An aspartate in a loop of the target, a DUF2141 domain-containing protein from Algoriphagus, sits beside a hydrophobic patch and faces the first binding loop of the starting nanobody. Binding is judged throughout by a computer model, so every structure and outcome is a prediction rather than a measurement.

Target sequence: MLNWLFILSILVLNLNTQGSIPEIILQVKHANSDEGWIRVLVFSDPKGFPDQIEKAMKSYSIKPKNKSIELDLSDIPEGRYAITAIHDEDGNGKLTTNSLGYPLEKYGFSNNPKVYFSSPSFEKVAIQVGKTSKRILINLH

Starting nanobody: QVQLVESGGGLVQAGGSLRLSCAASGFIFFIHGMAWYRQAPGKEREWVAAISNDGGLTKYADSVKGRFTISRDNAKNTVYLQMNSLKPEDTAVYYCYVKSSPEYWGQGTQVTVSA

A model of the two together, with the target as the first chain:
């Protein structure tokens, strides 16, 4: 006769395996205000990084609260990704055209690199998404 | 579609000044550093000046240091090159440049400095 404790152990193992789906949460902090949108671009490939929207694997627009967002990315496949975040504070949706918006728009990348004369390479900002839960922090500047 | 459109070139006497502008569109201007290059007839394209994305850092080729000033207006998606004390050897087509993947060049604007 199988022991009730043994049967429970098998069920707990199966529940733990299924319940261990990793949670991937992106936090973007240090927006100027709660106005407009934080635009998030997720790239799985160097082509188009950091800012070609049509080359991003996914894009999101999230209204900030307390000058920040949290975004659930748990549905992205395992892999390497570069993430661009931009605060479009005037909310016009025209990130790539001339704008007279105020205040100045902030931005950031995964791994929070220091940037000067050129955008960071994909390799510099790439993060690994695997089977473990992860919180990704991007600080806007 | 990325576009870089230069303007402000022309004919000027030695010792004169010109201000070049480069209007940018089709990419997120304020996250990119920008540069100016130039190409004289029969010569390779050469770097002139660069500016960081926020405008806080600038670099210049030795041949233009002290005479040229690069600047940018992120609200207008525009980069500038103020060229003072122009010399005949500054005669070239001037190009706006952004390093990205892929890189992009403007069409160029002619600057001609007469003796």
């Amino acid at each position: 006769m199988l022991n009730w404790l043994f049967i429970l152990s098998i069920l707990v193992l199966n529940l733990n395996t299924q319940g261990s789906i990793p949670e991937i949460i992106l936090q973007v902090k240090h927006a100027n205000s709660d106005e407009g949108w934080i635009r998030v671009l997720v790239f799985s490939d160097p082509k188009g990084f950091p800012d070609q929207i049509e080359k991003a694997m996914k894009s999101y627009s999230i209204k900030p609260k307390n000058k920040s967002i949290e975004l659930d990315l748990s549905d992205i496949p395992e892999g390497r990704y570069a993430i661009t975040a931009i605060h479009d504070e005037d909310g016009n949706g025209k990130l790539t055209t001339n704008s007279l918006g105020y205040p100045l728009e902030k931005y950031g990348f995964s791994n929070n690199p220091k940037v000067y004369f050129s955008s960071p390479s994909f390799e510099k900002v790439a993060i690994q998404v695997g089977k473990t839960s992860k919180r990704i922090l991007i600080n806007l500047h | 579609q990325v576009q870089l459109v230069e303007s402000g070139g022309g004919l000027v006497q030695a010792g004169g000044s010109l201000r070049l502008s480069c209007a940018a569109s089709g990419f997120i201007f304020f996250i990119h550093g920008m540069a100016w290059y130039r190409q004289a007839p029969g010569k390779e394209r050469e770097w002139v000046a660069a500016i960081s994305n926020d405008g806080g850092l600038t670099k210049y080729a030795d041949s233009v240091k002290g005479r040229f000033t690069i600047s940018r207006d992120n609200a207008k998606n525009t980069v500038y090159l103020q060229m003072n004390s122009l010399k005949p050897e500054d005669t070239a087509v001037y190009y706006c440049y952004v390093k990205s993947s892929p890189e992009y060049w403007g069409q160029g604007t002619q600057v001609t400095v007469s003796a």

Numbering is sequential along each chain, not by an antibody scheme. The nanobody's CDR1 meets target D51, I86 and Y107, while CDR2 lies against target Y116 and F117. Each step makes substitutions in the incumbent, the best nanobody so far, and is compared with it.

## Step 1: F30W/G33W/S101N

Nanobody F30 packs against target I86, E105 and Y107, while G33 grazes target Y116–S118 and S101 grazes target P46–F49. The variant scores below the starting design and cannot be placed confidently. The tryptophans may crowd the interface, but their effects are not separable from that of S101N.

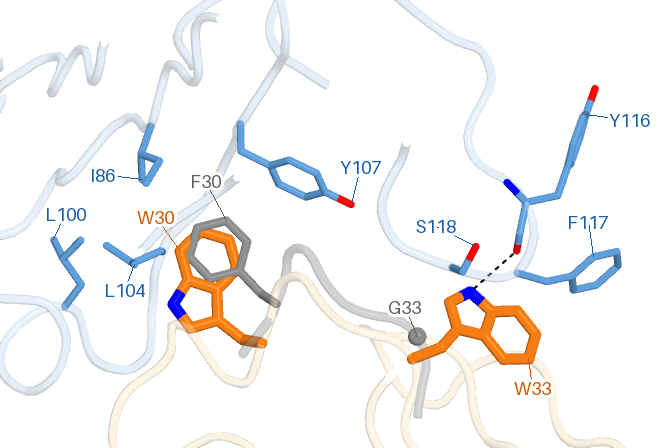
F30W/G33W near target I86, Y107 and F117, with old side chains gray, new ones orange and target residues blue. These views use one predicted model apiece and draw its polar contacts as dashes; the text counts only contacts that most of the models share.

## Step 2: G26Y

G26, in CDR1, lightly touches target Q52 and T96. With tyrosine here, predicted affinity is about the same, although the pose is uncertain. The glycine stays.

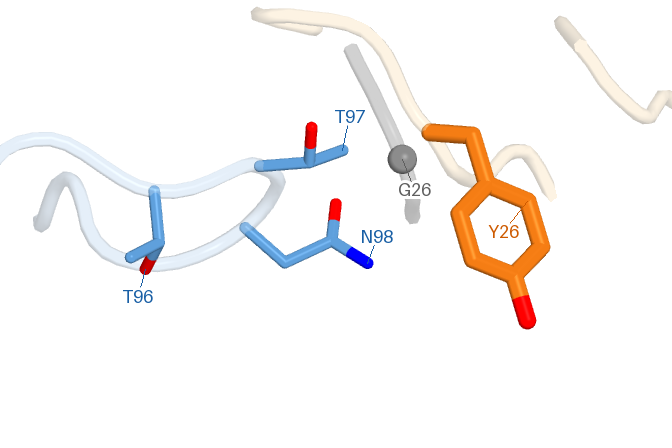
G26Y beside target T96, T97 and N98.

## Step 3: L57Y/T58S

In CDR2, L57 rests on target Y116 and F117, and T58 only brushes the latter. Computed binding goes down, and no reliable pose emerges. Leucine may fit these rings better than the longer, polar-tipped tyrosine, though T58S could contribute.

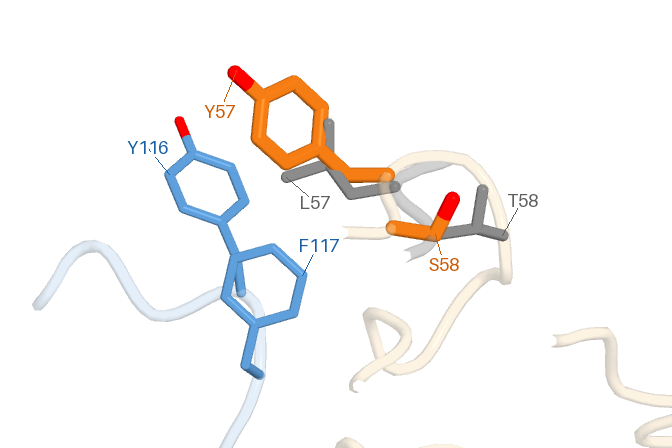
L57Y/T58S with target Y116 and F117.

## Step 4: S52R

Nanobody S52 also lies against target Y116 and F117. Predicted affinity increases, and the variant becomes the incumbent. R52 packs on target Y116, an aromatic partner that plausibly suits its long chain and flat, charged tip. Nanobody H32 gains a hydrogen bond to target S119 and N53 now packs on target Y107, while N53 and L57 lose their contacts with target Y116.

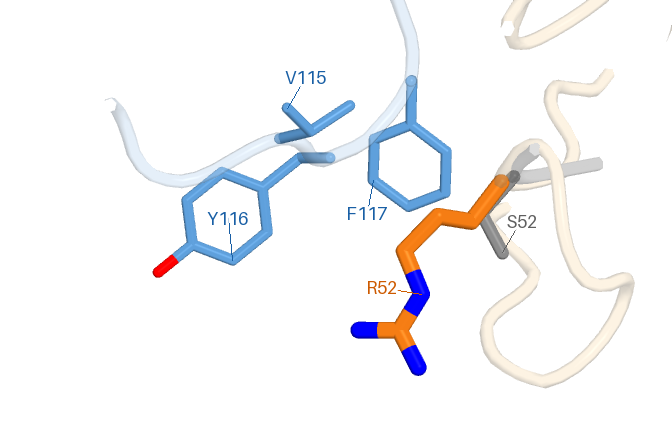
S52R beside target V115, Y116 and F117.

## Step 5: I28S/T58I

I28 hydrogen-bonds through its backbone to target D51 and packs against D51, I86, L95 and T96; T58 skims target F117. The variant scores far below the incumbent, without a dependable pose. Serine probably covers the hydrophobic patch poorly, but T58I confounds the comparison.

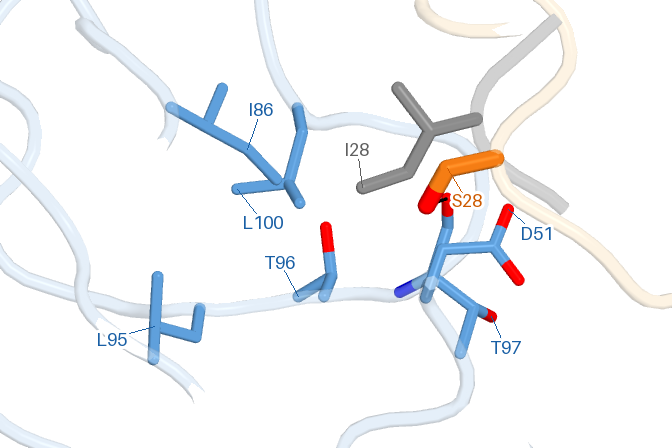
I28S among target D51, I86, L95 and T96.

## Step 6: I28T

The same isoleucine, wedged between target D51 and the hydrophobic patch, now changes alone. The variant is predicted to bind more weakly. T28 keeps its contacts with target D51 and adds a hydrogen bond to it, but no longer packs on I86, L95 or T96. The extra polar contact apparently does not repay the lost packing.

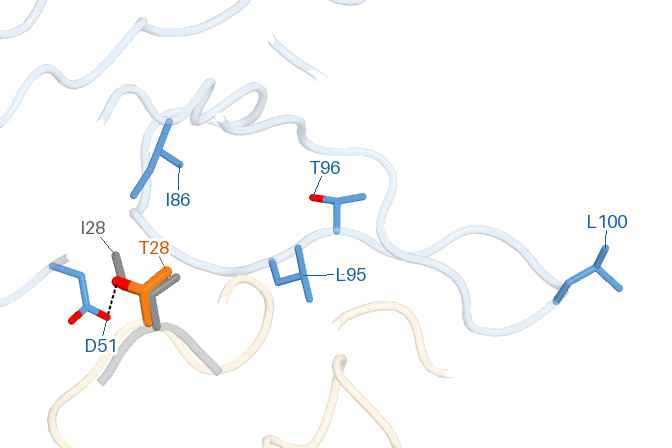
I28T with target D51, I86 and L95.

## Step 7: G33P/P102G

G33 barely reaches target F117 and S118, and P102, in CDR3, has no persistent contact. Computed binding goes up, and both substitutions are kept. P33 packs against target V115, F117 and S118, while G102 remains unengaged. Nanobody I28 trades target L95 for L100, S101 exchanges a backbone hydrogen bond to target G48 for packing, and K99 leaves target S118. Proline may fill a small gap and stiffen CDR1, although a more flexible CDR3 could also matter.

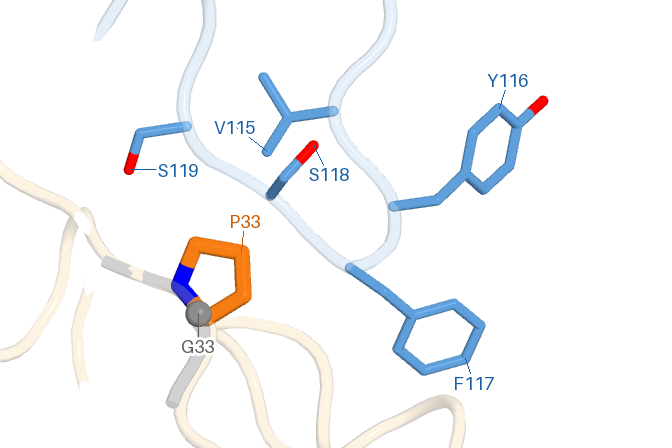
G33P facing target V115, F117 and S118.

## Step 8: I28Q/S101D

I28 now contacts target D51, I86, T97 and L100, and nanobody S101 rests on target G48. Predicted affinity is much lower, and the model finds no convincing pose. A polar residue at 28 again coincides with a loss, though adding negative charge near the loop bearing target D51 may also be costly.

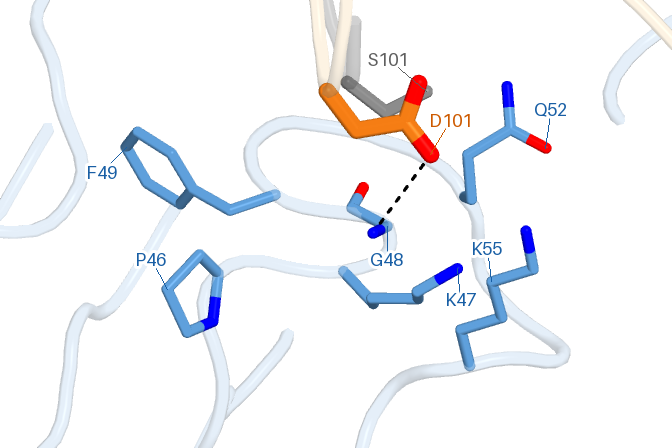
S101D near target K47, G48, F49 and Q52.

## Step 9: P33W/A50W/K59V

Nanobody P33, A50 and K59 all pack on target F117, with P33 also reaching V115 and S118. Computed binding goes down sharply, leaving the pose unresolved. Two tryptophans may overfill the space around that ring, and valine shortens the reach of position 59.

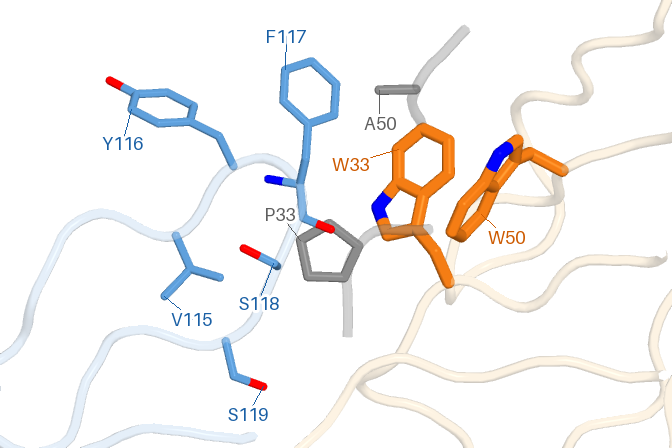
P33W/A50W around target Y116, F117 and S118.

## Step 10: F27M/N53Y/S100Y

Nanobody F27 brushes target D51, Q52 and T97, and S100 brushes target F49 and P50; N53 packs on and hydrogen-bonds to target Y107. Predicted affinity is essentially unchanged, so the incumbent stands. M27 remains peripheral, Y53 keeps the packing without the hydrogen bond, and Y100 packs on and hydrogen-bonds to target D51 and Q52. Nanobody H32 and S101 lose packing on target D51 and G48, respectively, so gains and losses may cancel.

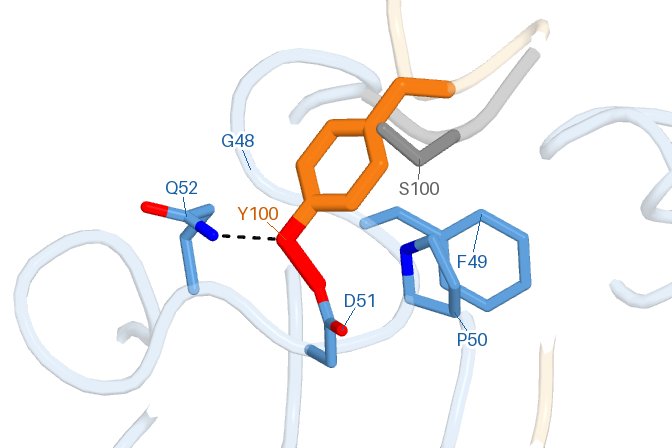
S100Y beside target P50, D51 and Q52.

## Step 11: G26L

In this incumbent, the backbone of G26 hydrogen-bonds to target Q52. The leucine variant is predicted to bind far more weakly and has no trustworthy pose. The loop may now depend on glycine's backbone freedom; size alone is a poor explanation, since tyrosine was neutral in the starting design.

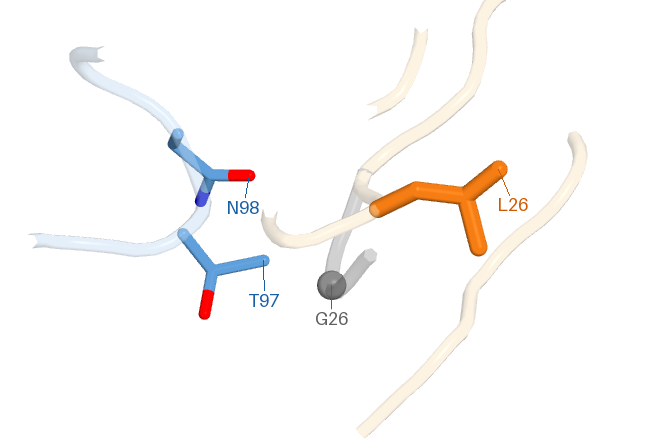
G26L near target T97 and N98, with the variant laid onto the earlier design's pose.

## Step 12: I28L/I51M/N53S

I28 contacts target D51, I86, T97 and L100, I51 grazes target F117, and N53 engages target Y107. The variant scores above the incumbent and replaces it. L28 holds on to target D51 and T97, packs on L95 in place of I86 and L100, and adds a backbone hydrogen bond with T97. S53 preserves the contacts with target Y107, M51 stays marginal, and P33 gains packing on target Y116. A better-seated hydrophobic residue at 28 is one plausible cause among the three substitutions.

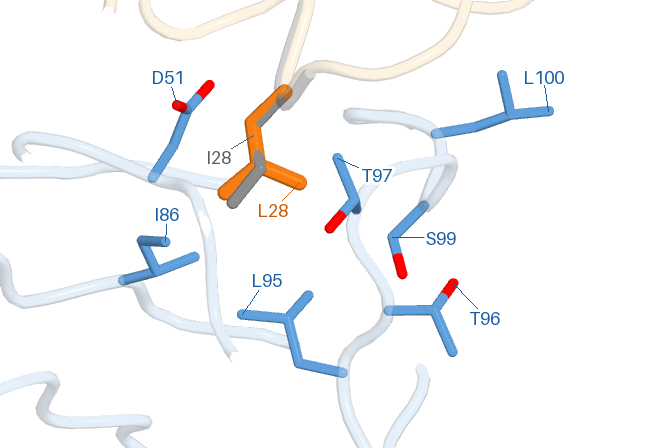
I28L among target D51, L95 and T97.

## Step 13: M51I/S53T

M51 only skims target Y116 and F117, while S53 packs on and hydrogen-bonds to target Y107. Predicted affinity is higher, and both substitutions carry forward, restoring the original I51. The local contacts are unchanged and do not explain the gain. Farther away, nanobody S101 gains packing and a hydrogen bond with target Q52, as G26 loses its bond to that residue.

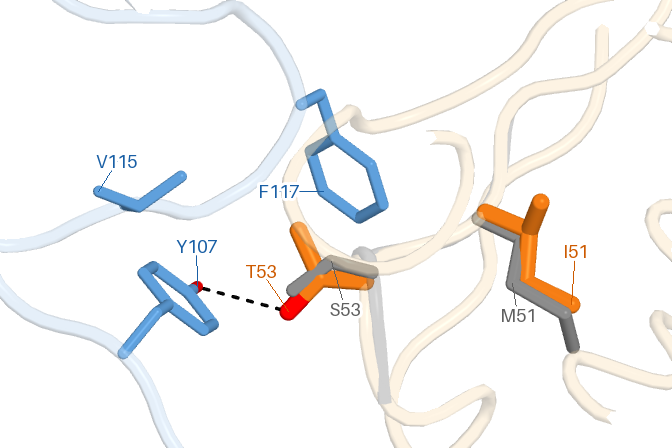
M51I/S53T with target Y107, V115 and F117.

## Step 14: I31F/P33L/K59F

I31 sits against target P50, D51 and Y107, while P33 and K59 flank target F117. Predicted affinity decreases steeply, and the complex cannot be modelled with confidence. All three replacements add bulk at packed positions, which suggests crowding.

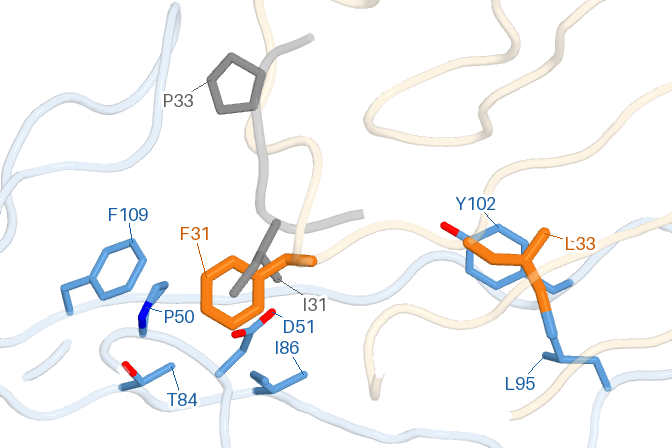
I31F/P33L with target P50, D51, I86 and F109.

## Step 15: I31F/L57H

I31, on target P50, D51 and Y107, changes this time with L57, which covers target Y116 and F117. The variant scores far below the incumbent, again with an uncertain pose. The shared I31F suggests that a rigid ring fits poorly there, though it is never tested alone and histidine may weaken hydrophobic packing at 57.

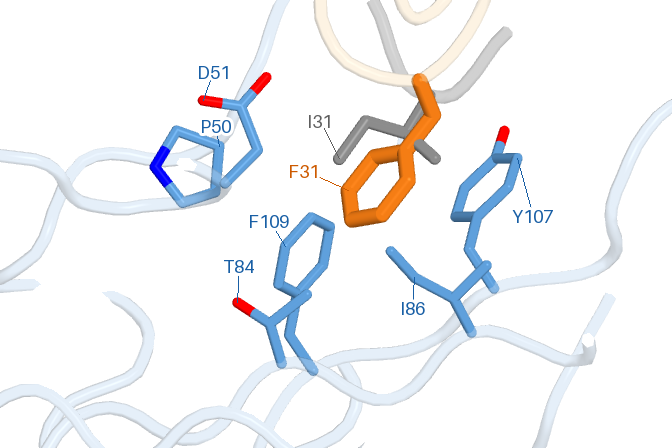
I31F among target P50, D51, Y107 and F109.

## Step 16: F30S/S100E

F30 spans target I86, E105 and Y107, and nanobody S100 lightly touches target F49 and P50. Computed binding goes down markedly, with no credible pose. Serine removes a broad aromatic surface, and glutamate may be repelled by target D51; either could be responsible.

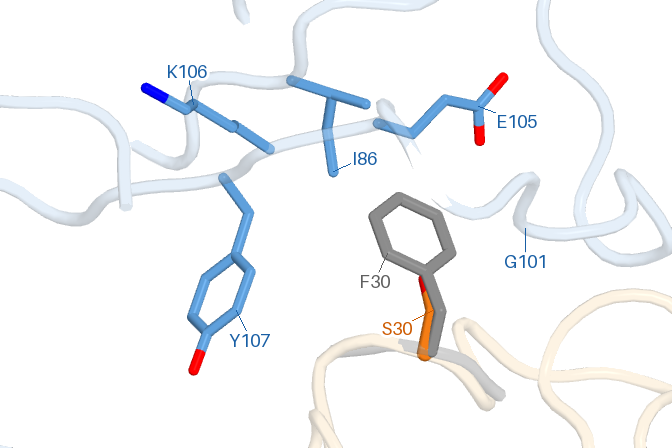
F30S near target I86, E105 and Y107, with the variant laid onto the earlier design's pose.

## Step 17: G26A/S100M

The G26 backbone now hydrogen-bonds to target N98, while nanobody S100 still grazes target F49 and P50. Predicted affinity is lower. A26 makes no lasting contact, and M100 merely brushes target F49–Q52. F30 gains packing on target L100, but L28 loses target L95, and S101 loses its packing on target G48 and hydrogen bond to Q52. Both loops may have shifted slightly.

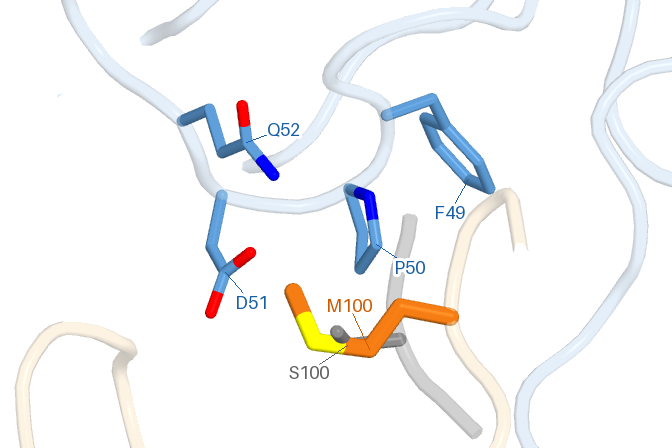
S100M beside target F49, P50, D51 and Q52.

## The resulting design

The best design comes from step 13 and carries I28L/G33P/S52R/N53T/P102G. It is predicted to bind far more tightly than the starting nanobody, with moderate confidence in the modelled interface.

Final nanobody: QVQLVESGGGLVQAGGSLRLSCAASGFLFFIHPMAWYRQAPGKEREWVAAIRTDGGLTKYADSVKGRFTISRDNAKNTVYLQMNSLKPEDTAVYYCYVKSSGEYWGQGTQVTVSA

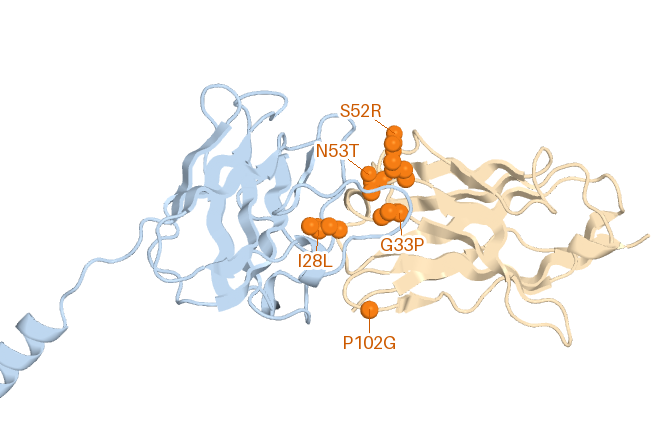
The whole final complex, with the target pale blue, the nanobody pale orange and side chains that differ from the start as orange spheres.

The predictions favor a largely hydrophobic CDR1 around target D51, which hydrogen-bonds to nanobody H32 and the backbone of position 28. That position prefers a branched aliphatic side chain, with leucine reaching target L95, while F30 and I31 pack against target Y107. Around target Y116 and F117, the favored nanobody arrangement is compact P33 and A50, arginine at 52, and the retained L57 and K59. A small hydrogen-bonding residue at 53 appears to suit target Y107, and glycine is the safest choice at 26.

The clearest things to avoid, from single substitutions, are threonine at nanobody position 28 and leucine at 26. Combined substitutions also argue, less certainly, against other polar residues at 28, replacing F30 or L57, added bulk at 31, 33 or 50, and acidic CDR3 residues near the loop that carries target D51.